Engineer: The site on this YokE-like PH domain-containing protein mixes greasy side chains and a proline-rich loop with charged groups. How does a nanobody cover the hydrophobic surface while giving those charges suitable partners?

Target sequence: MGVPGIPPYEVFATDTTLLCFDGRVLEVFGFNDTHRYHVRQEPRLEFDSGRRPRMSIVTGRDYRHTFSYDPHRLDGLRALADLLARSRPEPPSL

Starting nanobody: QGQLVESGGGLVQPGGSLRLSCADAGDIFRYVPMAWYRQAPGKERELVARIFGLGAIIIADFVKGRFTISRDNAKSTLYLQMNSLKPEDTAMYYCARYDRGDGGTDYWGQGTRVTVSA

This is the structural model for those sequences.
Amino acid sequence: MGVPGIPPYEVFATDTTLLCFDGRVLEVFGFNDTHRYHVRQEPRLEFDSGRRPRMSIVTGRDYRHTFSYDPHRLDGLRALADLLARSRPEPPSL
Amino acid sequence: QGQLVESGGGLVQPGGSLRLSCADAGDIFRYVPMAWYRQAPGKERELVARIFGLGAIIIADFVKGRFTISRDNAKSTLYLQMNSLKPEDTAMYYCARYDRGDGGTDYWGQGTRVTVSA
Repeated sequence: MGVPGIPPYEVFATDTTLLCFDGRVLEVFGFNDTHRYHVRQEPRLEFDSGRRPRMSIVTGRDYRHTFSYDPHRLDGLRALADLLARSRPEPPSL
Repeated sequence: QGQLVESGGGLVQPGGSLRLSCADAGDIFRYVPMAWYRQAPGKERELVARIFGLGAIIIADFVKGRFTISRDNAKSTLYLQMNSLKPEDTAMYYCARYDRGDGGTDYWGQGTRVTVSA
């Protein structure tokens, strides 16, 4: 079982912000800070394409961490969003 | 707990070059982010560059075009190639490994001194 030997998915949001997901933990590496979300928190990505494009990591009902993204990187960020959705714990059937 | 050992620092004239190395004496996690930080006397420690497991790089604007970060996973060694050195690059340079343990924090080496002076 070689999860530590499997390369994580990595994608830039901007030149100074990188998102990394290893199947268990989503990490957001900003220039001066790092934010971490375990898949049990069910992190999802939301995108706002207004005048200044912003994206958010959203967990639970009220948590939101928002930062800029470059529009030309959106395809890679959406691929990460899809990967996160497929990595969620299985929802209850009832 | 692993230990990071920096080397390659020294005294160099403006315009010169140095290559810093950081050997990771502990376990290697492939794809572990690693970084170089620096701290001049009386100043806060600042990120110089970070390299991620698949080769993505974040680099500070003040060294872009002059410094290059790289890693050799087979040798468990991180490098910083420093070209076109300036007196303001004088600092203690630290290697850091991102530890994905509780909370995710950097584990630091002891540092190697770089002095750029005529």

Analyst: Comparing variants offers clues, though every structure and binding effect here is inferred by computation rather than measured. Numbering runs sequentially along each chain, not by an antibody convention.

Engineer: Binder F52, in CDR2, rests against target L18 and F29. What does F52I do?

Analyst: Predicted binding is much weaker, with no reliable placement of the nanobody. A branched aliphatic side chain probably cannot cover that hydrophobic patch as the flat ring does.

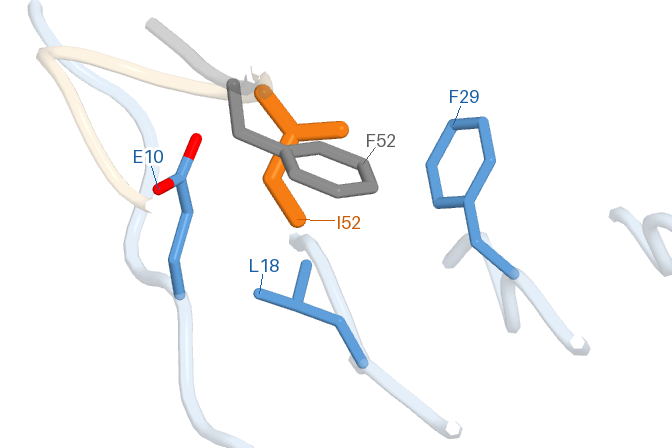
F52I is overlaid on the parent pose near target E10, L18 and F29, with the old side chain gray, the new one orange and target residues blue. In every panel, a dashed line is a polar contact in that particular model; the text counts only contacts that most of the models share.

Engineer: What about R30Q with Y98Q? Binder R30 grazes target G5, while Y98 in CDR3 lies against target E27, F29 and T34 and hydrogen-bonds to E27 and R36.

Analyst: The design ranks far worse, and its docking is uncertain. Glutamine can hydrogen-bond but lacks tyrosine's broad ring, a plausible cause, although R30Q may contribute.

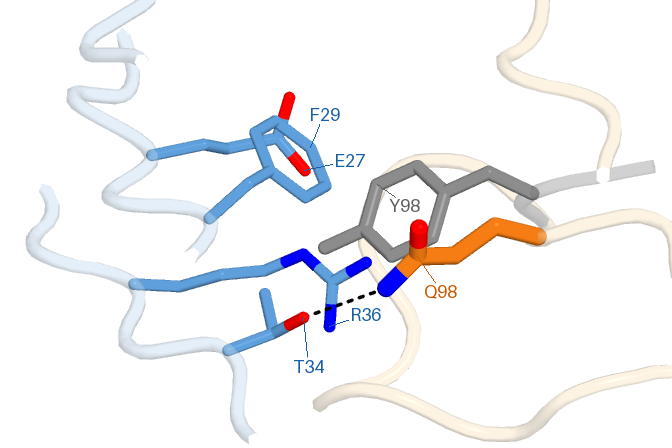
Y98Q is shown with target E27, F29, T34 and R36.

Engineer: And G53N with R100W? Binder G53 makes a backbone hydrogen bond to target E10. Binder R100 forms a salt bridge with target E27 and a backbone hydrogen bond to the like-charged R36.

Analyst: Predicted affinity falls sharply, leaving no dependable pose. Tryptophan removes possible repulsion but sacrifices the salt bridge, and asparagine may strain the loop. Either could be responsible.

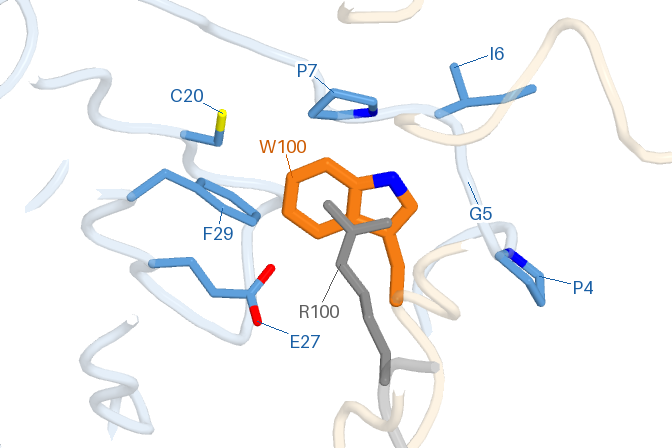
R100W appears with target residues including P7, C20, E27 and F29.

Engineer: Consider Y31H, P33L and G103R. Binder Y31 sits against target G5 and P7, while P33 and G103 lightly touch target F29 and R36, respectively.

Analyst: This ranks much worse, and the new contacts are unclear. A more polar ring, an altered CDR1 shape or a positive charge near target R36 could each hurt.

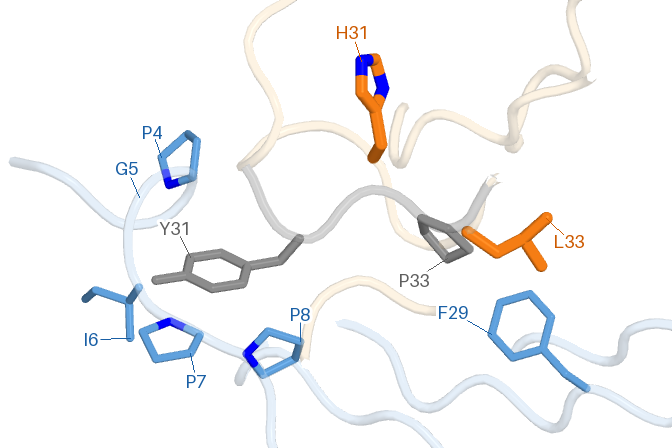
Y31H and P33L are overlaid on the parent pose beside target P4 through P8 and F29.

Engineer: How do A56G and Y98R fare? Binder A56 contacts target F12, and Y98 hydrogen-bonds to target E27 and R36.

Analyst: Predicted binding is far weaker, without a convincing complex. Arginine might suit target E27 but repel R36, and glycine gives up the methyl group that meets F12.

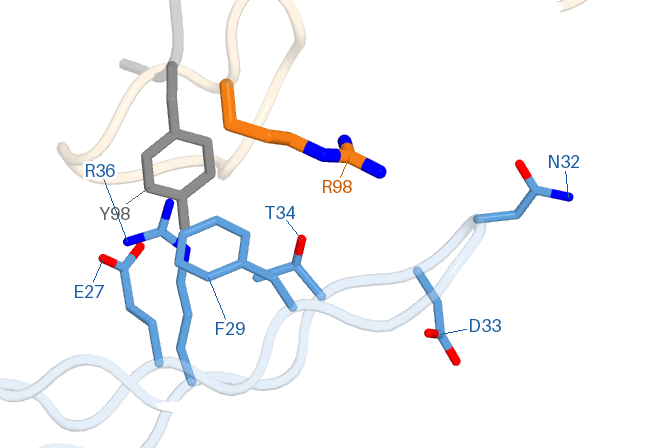
Y98R is shown with target residues including E27, F29, T34 and R36.

Engineer: Suppose F52D, Y98I and R100I come together. The old rings both touch target F29, and the arginine pairs with target E27.

Analyst: Predicted affinity falls steeply, and no trustworthy arrangement emerges. Losing both rings and a salt bridge while placing a charge by a hydrophobic patch offers several likely causes.

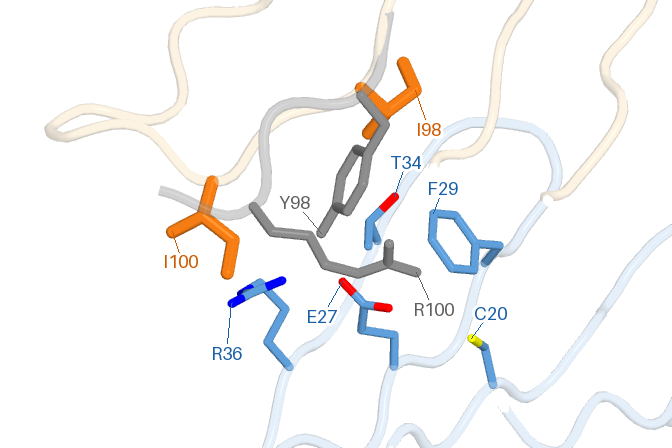
R100I and Y98I are overlaid on the parent pose near target C20, E27, F29, T34 and R36.

Engineer: What of Y31F with G103N? The tyrosine meets target G5 and P7, and the glycine skims target R36.

Analyst: It ranks about the same, so the starting nanobody remains the parent sequence. Both replacements keep those contacts, suggesting that the hydroxyl of binder Y31 is dispensable.

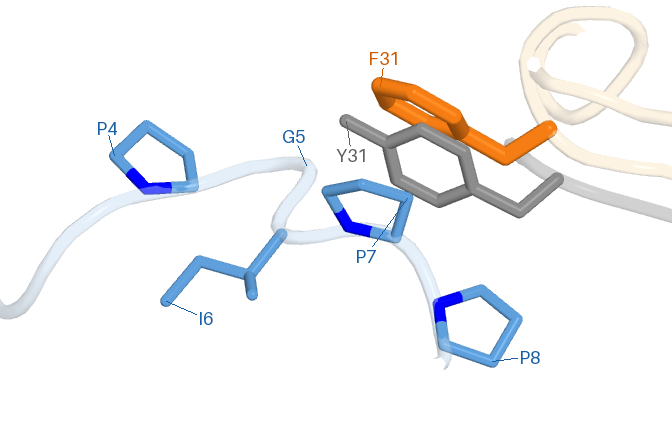
Y31F is shown beside target P4 through P8.

Engineer: Take R30L, R50L and F52I. The binder's arginines brush target G5 and F29, respectively, and its F52 covers target L18 and F29.

Analyst: Predicted binding is much weaker, with the orientation unresolved. F52I alone does similar damage, so this says little about either arginine.

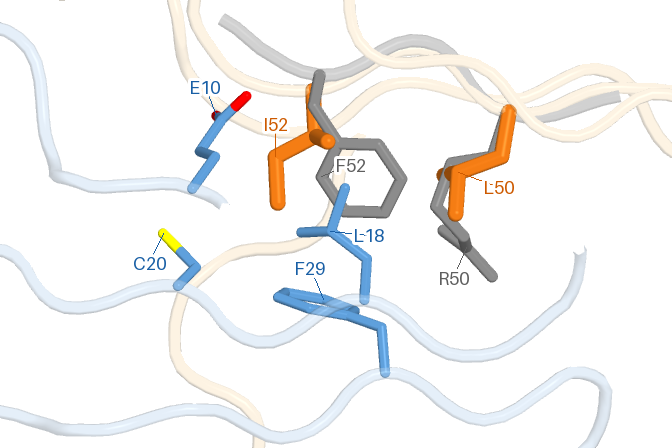
F52I and R50L are overlaid on the parent pose with target E10, L18, C20 and F29.

Engineer: And Y98W alone, replacing the tyrosine among target E27, F29, T34 and R36?

Analyst: The design ranks far worse and cannot be placed reliably. Aromatic character alone seems insufficient. Tyrosine's size and hydroxyl probably fit together here, consistent with the designs carrying glutamine, arginine or isoleucine.

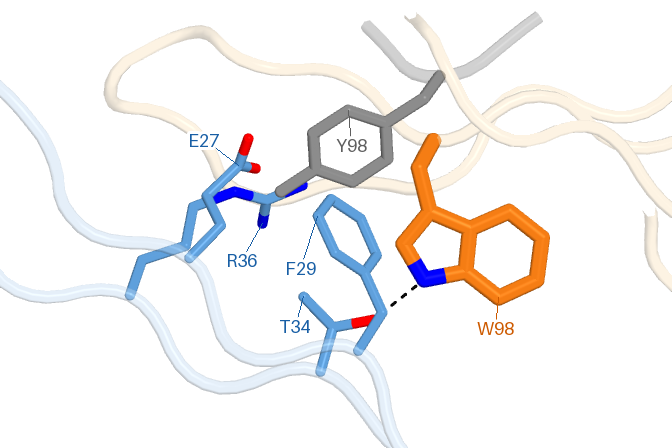
Y98W appears among target E27, F29, T34 and R36.

Engineer: What happens with Y31L and G55I? Binder Y31 leans on target G5 and P7, whereas G55 has no lasting target contact.

Analyst: Predicted affinity falls a long way, and the binding geometry is uncertain. Leucine may match the proline-rich loop less well than a ring, or CDR2 may need glycine's flexibility.

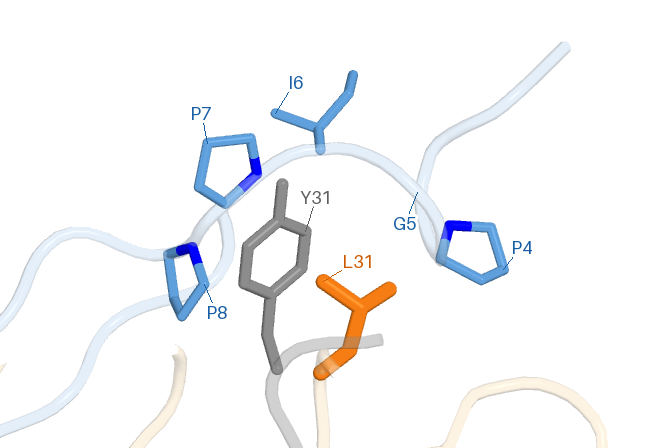
Y31L is overlaid on the parent pose beside target P4 through P8.

Engineer: How about I57V with G103N? The old residues only graze target F12 and R36, respectively.

Analyst: Predicted binding is essentially unchanged, and neither mutation is kept. Binder V57 skims target F12 and D15, N103 still brushes target R36, and binder G101 gains a backbone hydrogen bond to R36. These peripheral positions seem to tolerate some modest changes.

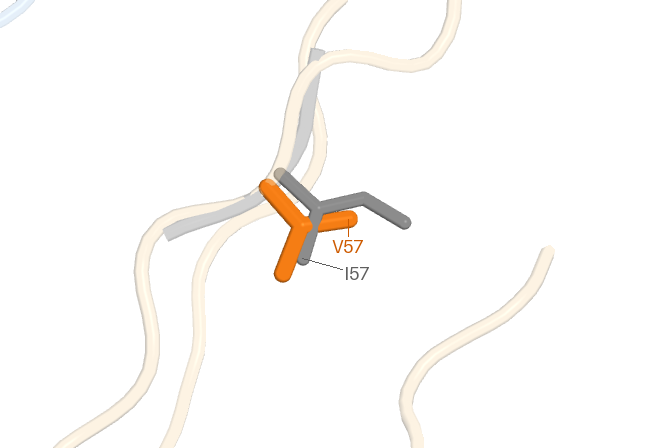
I57V is shown with no target residue close enough to draw.

Engineer: Consider V32N with L54K. Binder V32 makes no steady contact, while L54 rests against target P7 and E10.

Analyst: Predicted binding is far stronger, and this becomes the parent sequence. K54 keeps those contacts and hydrogen-bonds to the backbone of target P8, while binder F52 now reaches target C20. Lysine plausibly supplies both a hydrocarbon stem for packing and a positive tip near the acidic E10. N32 has no steady contact, but could help indirectly.

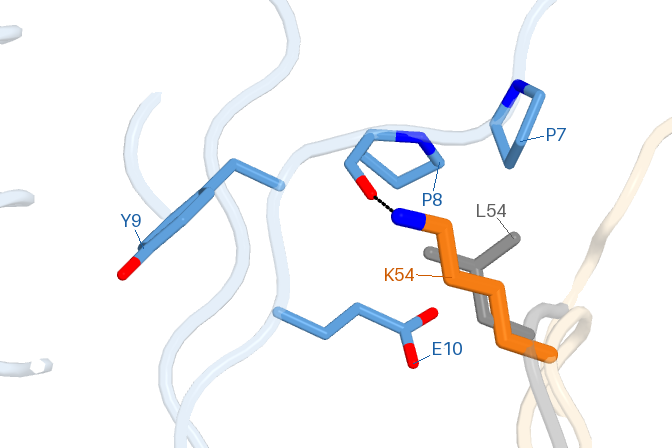
L54K is shown with target P7, P8, Y9 and E10.

Engineer: From that parent sequence, what does G104Q do? The glycine just brushes target R36.

Analyst: It ranks far worse, with no credible docking. So slight a contact does not explain this, though CDR3 may need glycine's small size or backbone freedom.

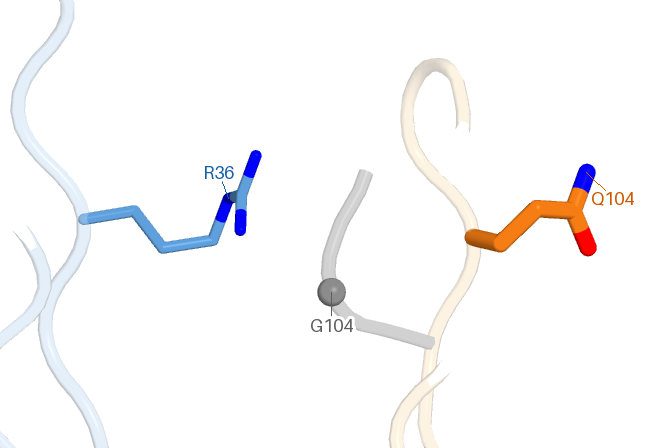
G104Q is overlaid on the parent pose near target R36.

Engineer: And F29M, G53P and I59R? The binder's own F29 has no steady target contact, while G53 and I59 lightly touch target E10 and F31, respectively.

Analyst: Predicted affinity rises, so all three enter the parent sequence. M29 and P53 make no lasting contact, and R59 grazes target T16 and F31. Binder Y98 gains packing against target R36, but Y31 loses target P7 and I58 loses target F31. Proline might stiffen CDR2, though the contacts give no clear explanation.

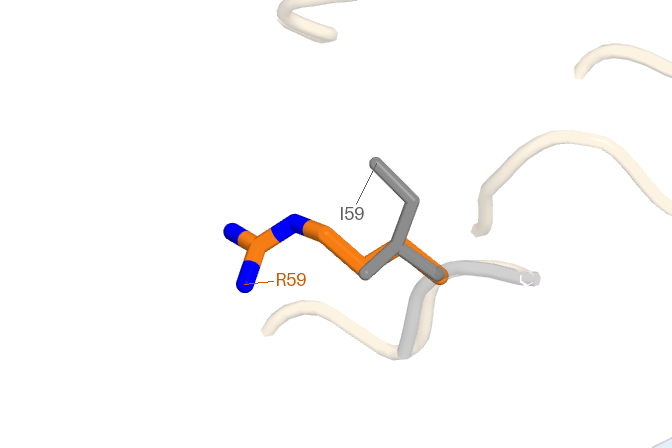
I59R is shown with no target residue near enough to include.

Engineer: What about I58S, where the isoleucine lies against target F12 and T16?

Analyst: Predicted binding is much weaker, and the complex is poorly defined. Serine is probably too small and polar to replace that hydrophobic contact.

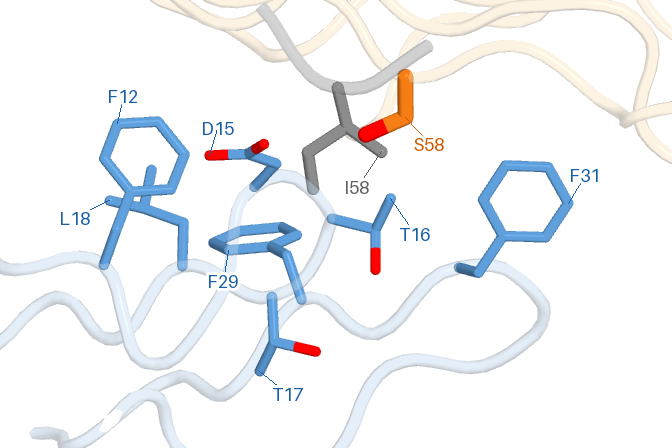
I58S appears with target residues including F12, T16 and F31.

Engineer: Take I57T, R59Y and G103S. Binder I57 skims target F12 and D15, R59 skims target T16 and F31, and G103 now makes a backbone hydrogen bond to target R36.

Analyst: The design ranks far worse. T57 and S103 only graze target F12 and R36, respectively, and Y59 has no steady partner. Binder L47 loses its packing with target F31, as does R100 with target E27. Those losses may outweigh the gains, which include a salt bridge from binder D102 to target R24.

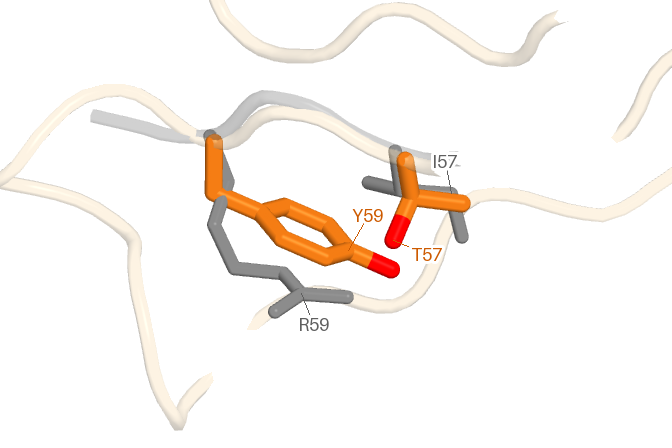
I57T and R59Y are shown with no target residue in drawing range.

Engineer: What does M29F do? It restores the binder's phenylalanine where methionine has no steady target contact.

Analyst: Predicted binding is stronger, making this the parent sequence. The ring has no steady target contact either, but binder Y31 gains packing against target V3 and G5, and P53 against target I6. Phenylalanine may support the loops from within. The earlier gain therefore probably comes from G53P, I59R or both.

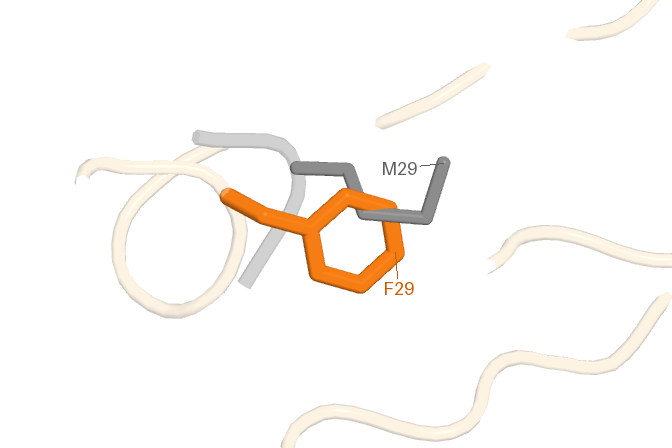
M29F is shown with no target residue close enough to appear.

Engineer: And P53Y with I58Y? The proline contacts target I6, and the isoleucine target T16.

Analyst: Predicted affinity falls sharply, and the pose shifts. Y53 meets target P7 and P8 and makes a backbone hydrogen bond to E10, while Y58 meets target F31. Despite further gains, binder Y31, F52 and K54 lose target V3, C20 and I6, respectively. The larger rings may push the nanobody out of a better fit.

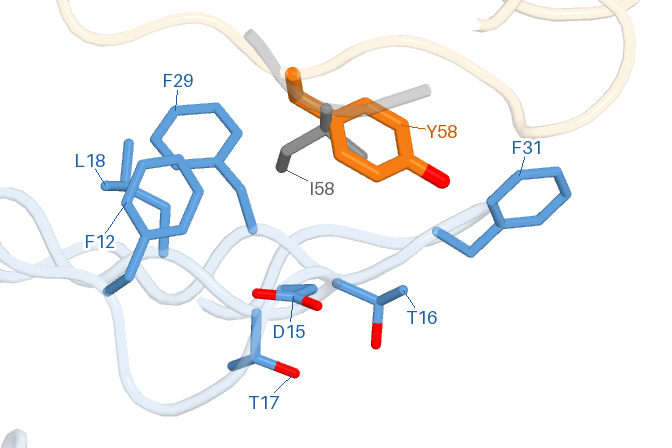
I58Y is shown with target residues including F12, T16 and F31.

Engineer: Which design ranks best overall?

Analyst: The one carrying V32N, G53P, L54K and I59R. It ranks far better than the start, and its predicted interface is confident.

Final sequence: QGQLVESGGGLVQPGGSLRLSCADAGDIFRYNPMAWYRQAPGKERELVARIFPKGAIIRADFVKGRFTISRDNAKSTLYLQMNSLKPEDTAMYYCARYDRGDGGTDYWGQGTRVTVSA

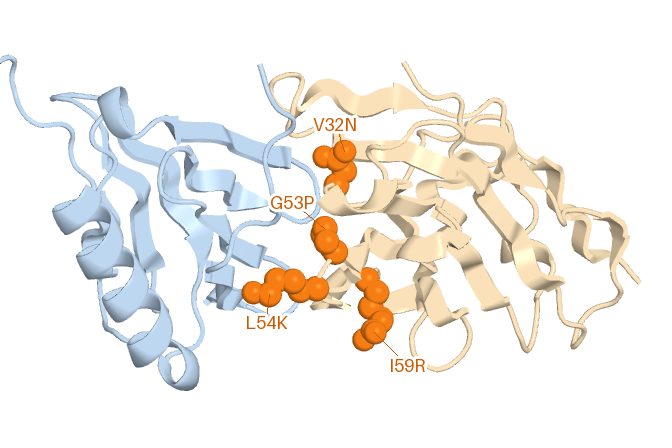
The final complex shows the target in pale blue and the binder in pale orange, with side chains that differ from the start as orange spheres.

Engineer: So what does this target want from a binder?

Analyst: The predictions favor a hydrophobic center, with binder F52 over target L18, C20 and F29, and Y98 against target F29 and T34, hydrogen-bonding to R36. Isoleucine suits binder position 58, beside target T16. Single mutations support all three choices. Around them, binder A56 meets target F12, L47 and A60 meet target F31, and a ring at binder position 31 covers target V3 and G5.

They also favor long, positive side chains near the target's glutamates, with K54 by E10 and R100 paired with E27, though that evidence comes from combined mutations. Binder F29 and G104 are preferred despite little direct contact, perhaps for loop shape. The changes to avoid are trading the ring at binder position 52 for a branched chain, replacing Y98, making position 58 small and polar, and putting bulky rings at both 53 and 58.